# Reading a minibinder interface on molybdopterin synthase, substitution by substitution

The target was the catalytic subunit of a bacterial molybdopterin synthase: MIRITDREIDPSAVLEQVGALSDGAQILFLGTVRNHNEGRSVDGLRYEAYPEMAISVLEEIVAEARERFGGPRVAVVHRIGALDIGDVAVAVAVSAPHRGEAFDAARYVMEELKQRLPVWKEERYVGGEREWVAGKEPQP

The starting design was a 75-residue minibinder: MSSVEEALEILKKNGKGLKEKNKLYGAFIAEVKKEDLVEVIEELKKLDFEKIRFGVKDSEDEDYVILFVLARRKR

Computed backbone of the complex, before any changes:
Amino acid sequence: MIRITDREIDPSAVLEQVGALSDGAQILFLGTVRNHNEGRSVDGLRYEAYPEMAISVLEEIVAEARERFGGPRVAVVHRIGALDIGDVAVAVAVSAPHRGEAFDAARYVMEELKQRLPVWKEERYVGGEREWVAGKEPQP
Amino acid sequence: MSSVEEALEILKKNGKGLKEKNKLYGAFIAEVKKEDLVEVIEELKKLDFEKIRFGVKDSEDEDYVILFVLARRKR
Repeated sequence: MIRITDREIDPSAVLEQVGALSDGAQILFLGTVRNHNEGRSVDGLRYEAYPEMAISVLEEIVAEARERFGGPRVAVVHRIGALDIGDVAVAVAVSAPHRGEAFDAARYVMEELKQRLPVWKEERYVGGEREWVAGKEPQP
Repeated sequence: MSSVEEALEILKKNGKGLKEKNKLYGAFIAEVKKEDLVEVIEELKKLDFEKIRFGVKDSEDEDYVILFVLARRKR
């Protein structure tokens, strides 16, 4: 239901963690690695985290969403380590009886995790690591 | 000065690559020299947090570790 992983996220498998015959709405949100940041081309990124800490914060956020929005079912997976362009970095799946609850819970979980989740990213910019001036030694 | 600000000063003084997240709860990552790790942790433990947790991973620099701090403010 809540995972931190260094493996590729399967979005369909995350969505399958939620749902019930009594739920009429499902939402799947995917955060993906973009090829640009602040106008610069990006060719990848790295997420760093201590998984046990990140899981505990996600558990708090999900419990808050359940309390606020009528007990929706929620699954969250965040990837860590090195990711390539287009990779899924985070998946949030929600199911609820009605669409309003599902949308509200998905939005809440995403907004809170962006502010609170102890996961730090470093972007790999195109050319920045591979455009060292020819003949210059690497800096220490 | 708040406990979060004090934690930032300790980590700035003793670590490199400091990043913070969530000013309300105090989440930090920094590279700290292995020889300094125990002292840094003990200084952070003296701060007035409701709860503070630590995680440690190996750094690419063998003289350092990556220190993770997750702290909860009393208010």

The site combined exposed strand, loop and helix. The target's Trp120 and Glu48 lay on strands, Ala49, Tyr50, Leu117 and Val119 in loops, and Met53, Ser56, Val57, Glu60 and Arg116 in helices. That gave a mix of aromatic and aliphatic surface, charged side chains and accessible backbone, which the binder met mainly with its four β-strands.

None of these binders was made or assayed, so every structure and every effect on binding is a computed prediction. Each candidate was built from the running best, initially the starting design, and compared with it.

## E9K + N22D + I29P

Binding after E9K + N22D + I29P was predicted to be much weaker, and no reliable bound arrangement emerged. In the starting binder, Glu9 had no lasting contact with the target, Asn22 rested against the target's Arg116, and Ile29, on strand 2, lay against its Glu48 and Trp120. Proline lacks the backbone NH that a strand uses to pair with its neighbour, so I29P was the natural suspect, although the other substitutions may have contributed.

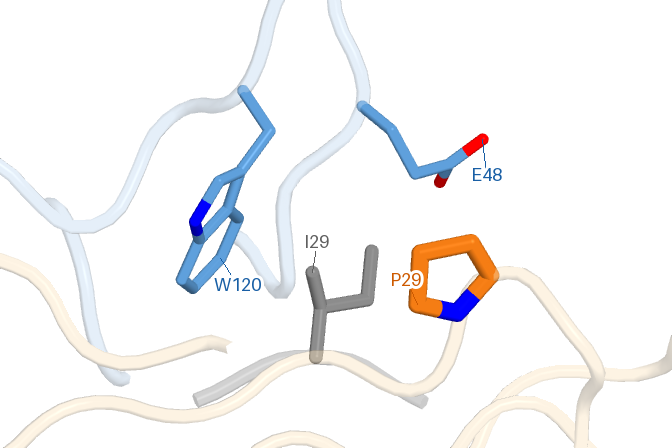
I29P is shown near the target's Glu48 and Trp120 with the variant laid onto the earlier pose, the old side chain in gray, the new one in orange and target residues in blue. Throughout, dashed lines are the polar contacts of just the one model drawn; the discussion ignores those that don't recur across predictions.

## K21F + A27G

With K21F + A27G in place, binding was likely to be far poorer. The binder's Lys21, on strand 1, had hydrogen-bonded to the backbone of the target's Leu117 and Val119 while lying against Leu117 and Trp120. Its Ala27, on strand 2, had also met Trp120. The binder shifted, and neither new residue kept a steady contact. Phenylalanine cannot replace lysine's hydrogen-bonding tip, and glycine removes a methyl group and loosens a strand, so either could have been responsible.

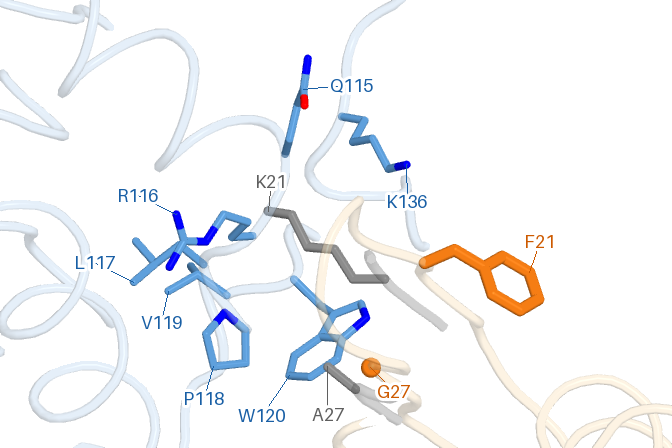
K21F and A27G are shown with target residues including Leu117, Val119 and Trp120.

## F68H

With F68H, the modelled association deteriorated sharply. The binder's Phe68, on strand 4, had sat among the target's Glu48, Ala49, Tyr50, Met53 and Trp120, and with histidine the binder could not be placed with confidence. Histidine keeps a flat ring but is smaller and more polar, probably a poor trade in this largely hydrophobic patch.

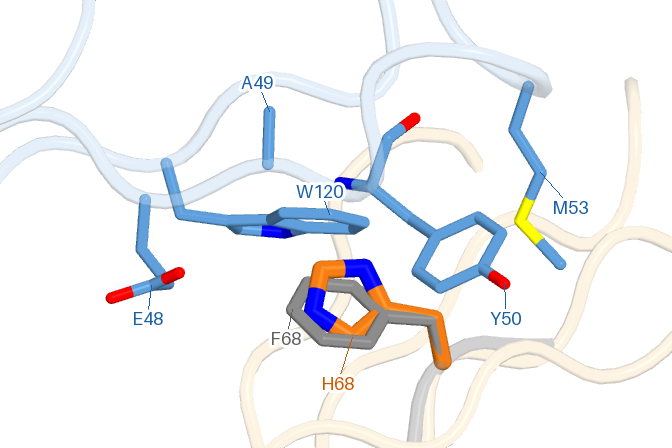
F68H, laid onto the earlier pose, is shown with the target's Glu48, Ala49, Tyr50, Met53 and Trp120.

## E20D + R53Q + K57H

The expected effect of E20D + R53Q + K57H on affinity was detrimental. On the binder's strand 3, Arg53 had hydrogen-bonded to the target's Ser56, whereas Gln53 only grazed its Met53. The binder's Lys57 had formed a salt bridge with Glu48, hydrogen-bonded to the Ala49 backbone and leaned on Tyr50; His57 kept just the Tyr50 contact. At binder position 20, a faint touch on Trp120 disappeared. The lost polar contacts on strand 3 were the likeliest cost, though no single substitution could be blamed.

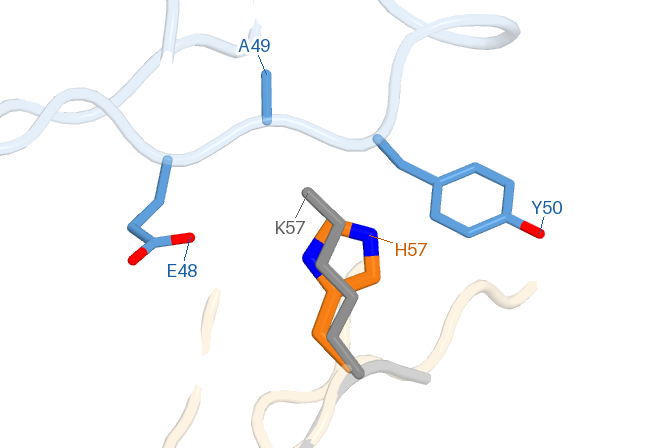
K57H is shown with the target's Glu48, Ala49 and Tyr50, the old binder laid onto the new pose.

## G55N

Modelling suggested that the binder lost much of its affinity upon G55N. Its Gly55, on strand 3, had only brushed the target's Tyr50 and Met53, yet asparagine there left no credible complex. A glycine with little contact can still matter, and here it may have left the room those target side chains needed to approach the sheet.

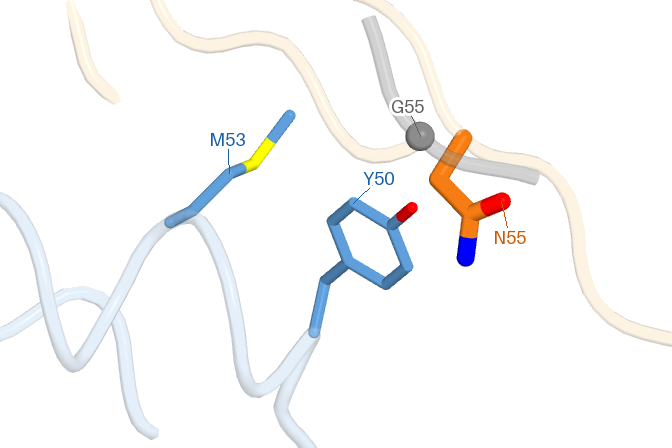
G55N is shown beside the target's Tyr50 and Met53.

## E20V + N22G + G55V

Predicted binding after E20V + N22G + G55V was far worse than that of the running best, with no dependable pose. The substitutions removed the binder's Glu20, which skimmed Trp120, and the Asn22 side chain that met Arg116. They also put a branched side chain at position 55, next to the target's Tyr50 and Met53. Valine normally suits strands, so crowding there would fit the G55N result, but this candidate did not isolate it.

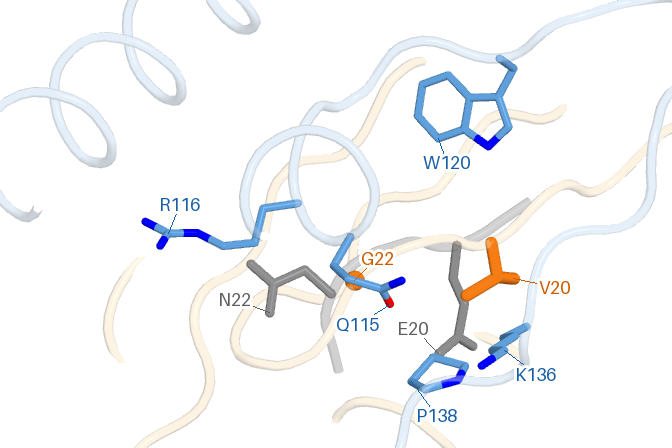
E20V and N22G are shown with target residues including Arg116 and Trp120.

## A27L + F28V + L70I

Binding after A27L + F28V + L70I was computed to be much weaker, and the binder's placement became uncertain. Its Ala27 had fitted against Trp120, Phe28 had hardly reached that ring, and Leu70, on strand 4, had covered the target's Met53 and Val57. All the replacements were hydrophobic, which pointed to shape as the problem. Leucine may have been too large at 27, valine too small to support the fold at 28, or isoleucine branched in an awkward place at 70.

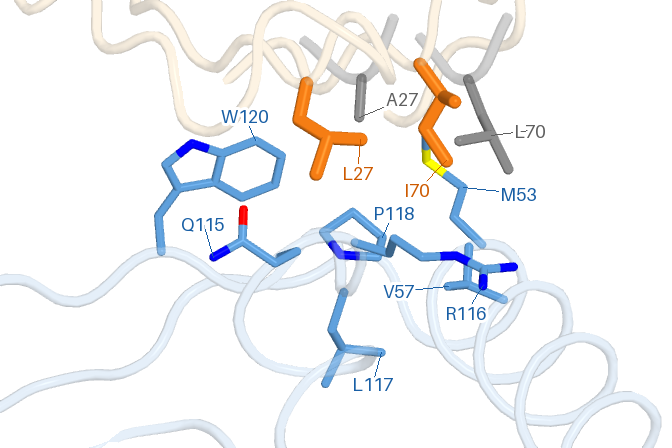
A27L and L70I are shown with target residues including Met53, Val57 and Trp120.

## Y25E + F68W

Once Y25E + F68W was made, binding was likely to be far poorer, and no convincing pose was found. The binder's Tyr25, in a loop, had made only marginal contact with Arg116, while Phe68 had been closely surrounded. Tryptophan may have been too bulky for the space bounded by the target's Tyr50, Met53 and Trp120, though an effect of the new glutamate could not be excluded.

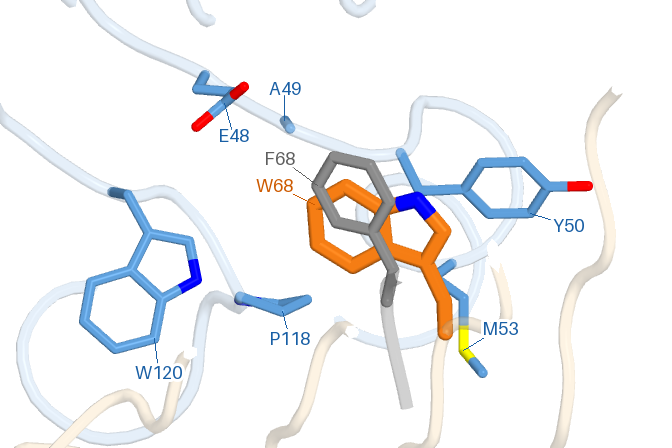
F68W is shown with target residues including Tyr50, Met53 and Trp120.

## V69Q

With V69Q, the association seemed to deteriorate severely in the model, leaving no well-defined complex. The binder's Val69 had scarcely reached the target's Met53, so contacts did not explain the result. Side chains alternate sides along a strand, and this one, between Phe68 and Leu70, probably faced the binder's core, where a polar amide could have unsettled the sheet.

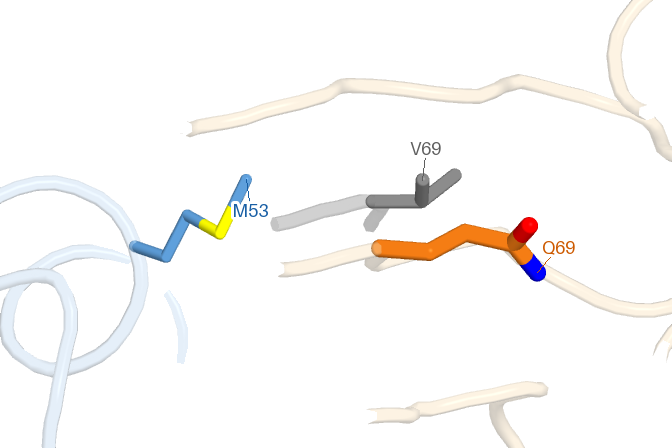
V69Q is shown with the target's Met53.

## N22G + I29P + G55D

The predicted effect of N22G + I29P + G55D on affinity was strongly detrimental, with no trustworthy pose. The binder gave up the side chains that had met Arg116 from position 22 and Glu48 and Trp120 from position 29. A proline in strand 2 and a charge close to the target's Tyr50 and Met53 were each plausible causes.

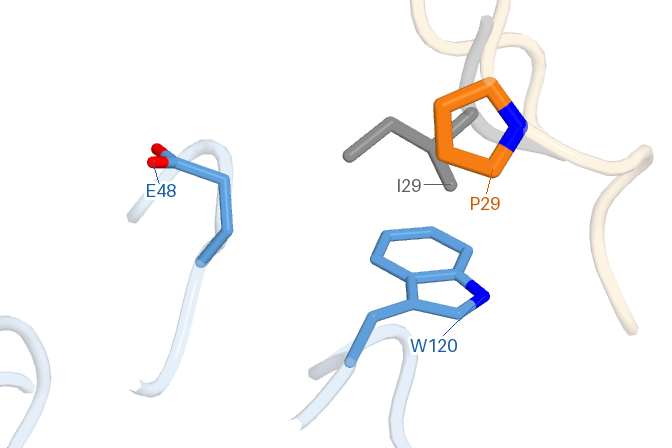
I29P, laid onto the earlier pose, is shown with the target's Glu48 and Trp120.

## I29Y + K57Y

Modelling suggested a large loss of affinity upon I29Y + K57Y, and the binding mode could not be resolved. The binder's Ile29 and Lys57 had both contacted the target's Glu48, one by packing and the other through a salt bridge. Two rigid rings may have crowded that area while also removing the acid's positive partner.

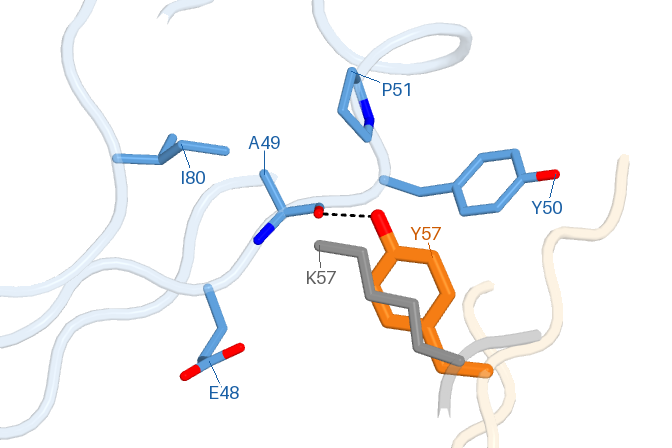
K57Y is shown with target residues including Glu48, Ala49 and Tyr50.

## K57S

Binding after K57S was expected to be worse than that of the running best. The binder's Ser57 made no lasting contact, so the Glu48 salt bridge, the Ala49 backbone hydrogen bond and the packing on Tyr50 all went. Serine was presumably too short to reach. Because charge and length were lost together, the candidate did not show which mattered more.

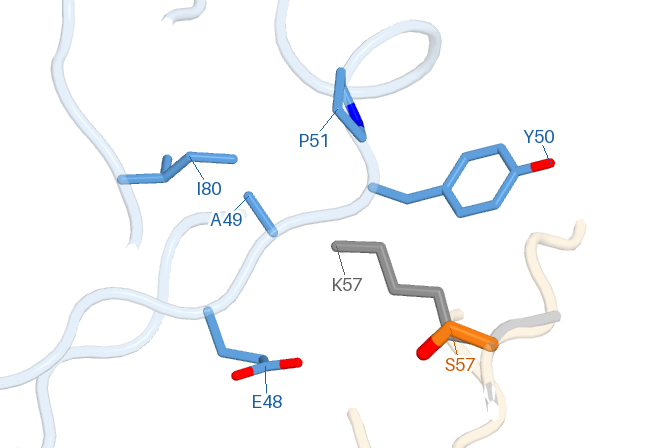
K57S is shown with target residues including Glu48, Ala49 and Tyr50.

## F68V

Binding after F68V was predicted to be much weaker, and the binder no longer docked convincingly. Valine kept position 68 hydrophobic but probably could not span the patch from the target's Tyr50 and Met53 to Trp120 as the phenyl ring had.

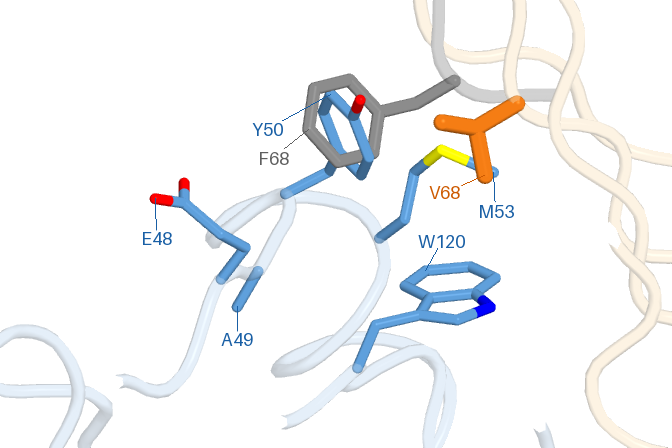
F68V is shown with the target's Glu48, Ala49, Tyr50, Met53 and Trp120.

## K19R + I29M + I66K

With K19R + I29M + I66K made, binding was likely to be better, and this candidate became the running best. The binder's Ile66, on strand 4, had been almost out of reach of the target's Glu48, whereas Lys66 formed a salt bridge with it, despite lying near the target's like-charged Arg46. Met29 retained isoleucine's packing on Glu48 and Trp120. Arg19 stayed against Trp120 but lacked the salt bridge that Lys19 had made with the target's Glu122. The new charge pair was an appealing explanation, though the gain belonged to the set as a whole.

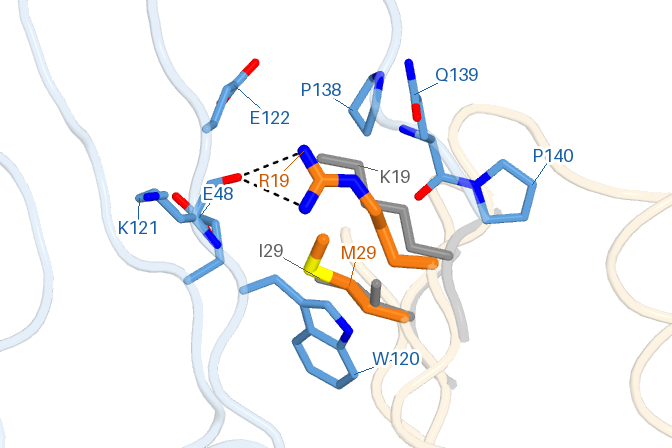
K19R and I29M are shown with target residues including Glu48, Trp120 and Glu122.

## Y25Q

With Y25Q, the modelled association improved, and the substitution was carried forward. In the running best, the binder's Tyr25 had come to pack against Arg116 and hydrogen-bond to it. Gln25 instead hydrogen-bonded to the target's Glu60, a natural partner for an amide donor. Meanwhile, the binder's Lys23 settled against Arg116, and the binder's own Glu60 gained a salt bridge with the target's Arg130. Removing the bulky ring may have let the loop and the wider interface seat more comfortably.

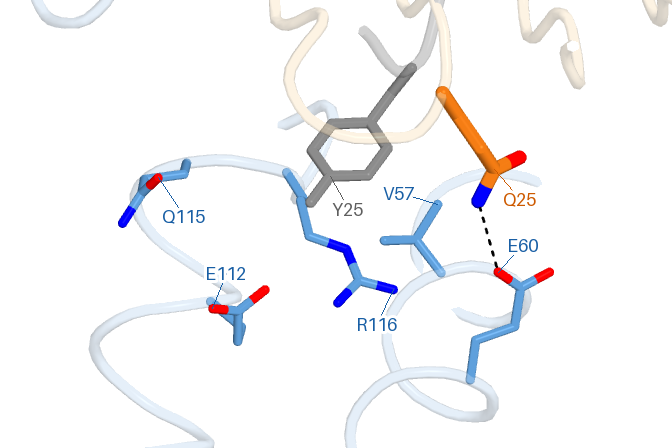
Y25Q is shown with target residues including Glu60 and Arg116.

## K12L + N22P + R53A

The computed effect of K12L + N22P + R53A on affinity was strongly detrimental. The binder's Ala53 merely grazed the target's Met53 and could not make arginine's hydrogen bond to Ser56, and Leu12 lost a glancing contact with the target's Pro138. Pro22 met the target's Lys136, where Asn22 by then had no steady partner. However, the neighbouring Lys23 lost its salt bridge with Glu112, its hydrogen bond to Gln115 and its packing on Arg116. Proline may have reshaped the loop, but its share could not be separated from that of the other substitutions.

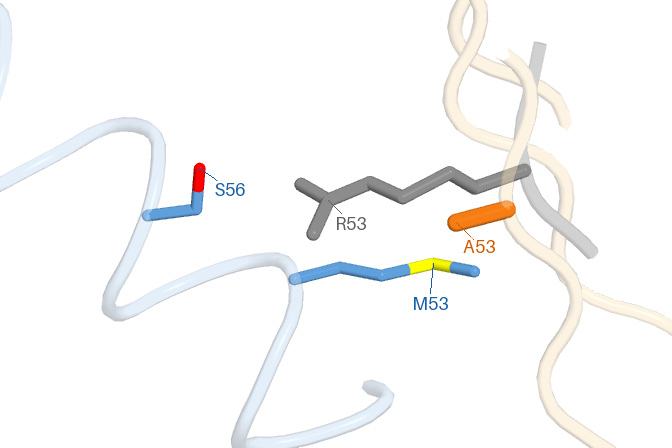
R53A is shown with the target's Met53 and Ser56.

## F68L

Modelling suggested that the binder lost a great deal of affinity upon F68L, with no secure pose remaining. Leucine is closer in size to phenylalanine than valine is, but it has no flat face. Together with the histidine and valine results, this suggested that the patch around the target's Tyr50, Met53 and Trp120 favored a ring that was both nonpolar and large enough to fill it.

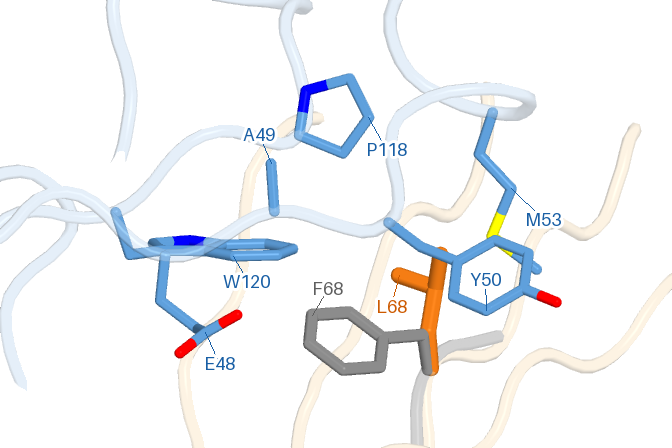
F68L, laid onto the earlier pose, is shown with target residues including Tyr50, Met53 and Trp120.

## L24D + K57L

Predicted binding after L24D + K57L was better than that of the running best, and both substitutions were kept. In the binder's loop, Asp24 preserved leucine's packing against Arg116 and added a salt bridge to it, although it sat near the target's like-charged Glu60. Leu57 kept the Tyr50 contact but gave up lysine's bonds to Glu48 and Ala49. The binder's Lys21 gained packing on Trp120, while Met29 lost its contact with Glu48.

The earlier replacements of Lys57 had all been made before Lys66 was present. With that residue now pairing with Glu48, the charge at 57 may have become dispensable, and leucine could still cover Tyr50. It was also possible that Asp24 simply outweighed a cost at 57.

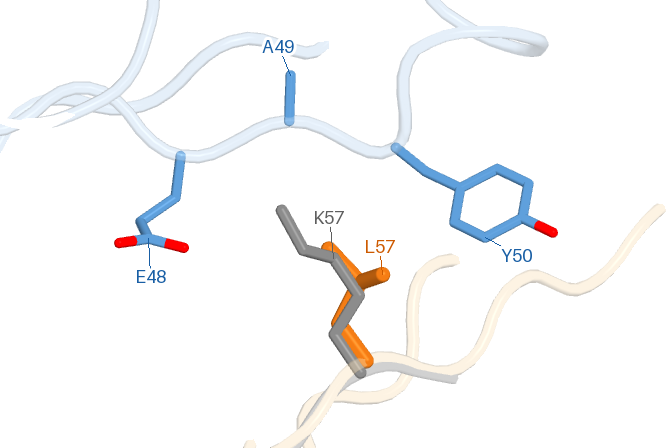
K57L is shown with the target's Glu48, Ala49 and Tyr50.

## E43M

Binding after E43M was predicted to be weaker, so the running best stood. Position 43, on the binder's second helix, had no steady target contact with either residue, and the one gain elsewhere was a hydrogen bond from Arg19 to the backbone of the target's Trp132. The contacts did not account for the decline.

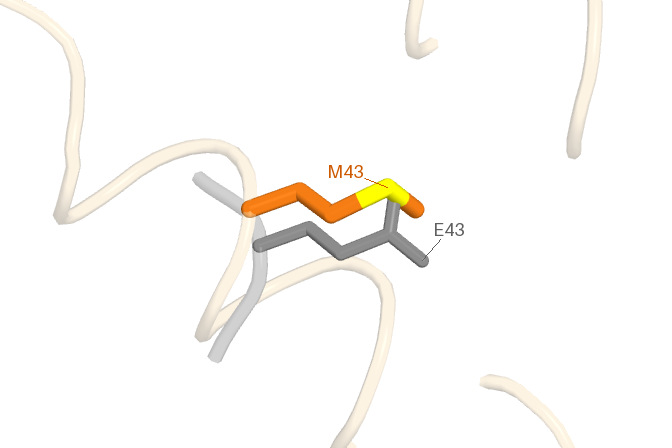
E43M is shown with no target residue close enough to be drawn.

## The best design and what the target favored

The best design carried K19R + L24D + Y25Q + I29M + K57L + I66K. It was predicted to bind far better than the starting design, with a confidently modelled interface.

Its sequence was: MSSVEEALEILKKNGKGLREKNKDQGAFMAEVKKEDLVEVIEELKKLDFEKIRFGVLDSEDEDYVKLFVLARRKR

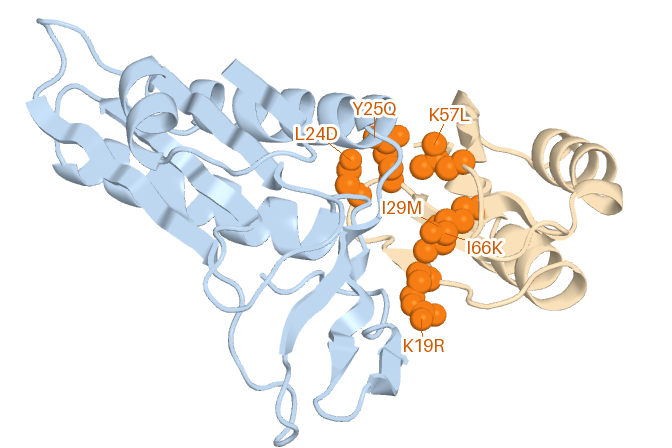
The whole final complex is shown with the target in pale blue, the binder in pale orange and the side chains that differ from the start as orange spheres.

The predictions favored a closely fitted hydrophobic centre. The clearest preference was for phenylalanine at binder position 68, against the target's Ala49, Tyr50, Met53 and Trp120, with glycine nearby at 55. The best design also kept Leu70 over the target's Met53 and Val57 and had Leu57 on Tyr50. It surrounded Trp120 with a small Ala27 and the long, flexible Arg19, Lys21 and Met29, with Lys21 also bonding to the backbone of Leu117 and Val119.

Around that centre, the favored design offered complementary polar groups, though most were never varied alone. The binder's Lys66 paired with the target's Glu48, Arg53 with Ser56, and Glu60 with Arg130. Its Gln25 and Arg72 both engaged the target's Glu60, while Asp24 met Arg116 and Lys23 reached Glu112 and Gln115.

The predictions argued against replacing the binder's Phe68, adding a side chain at 55, making Val69 polar, or removing the positive charge at 57 while Glu48 had no other partner. Prolines at 22 or 29 and replacements of Lys21, Ala27 or Arg53 appeared only in disfavored combinations, so they called for caution without being individually ruled out.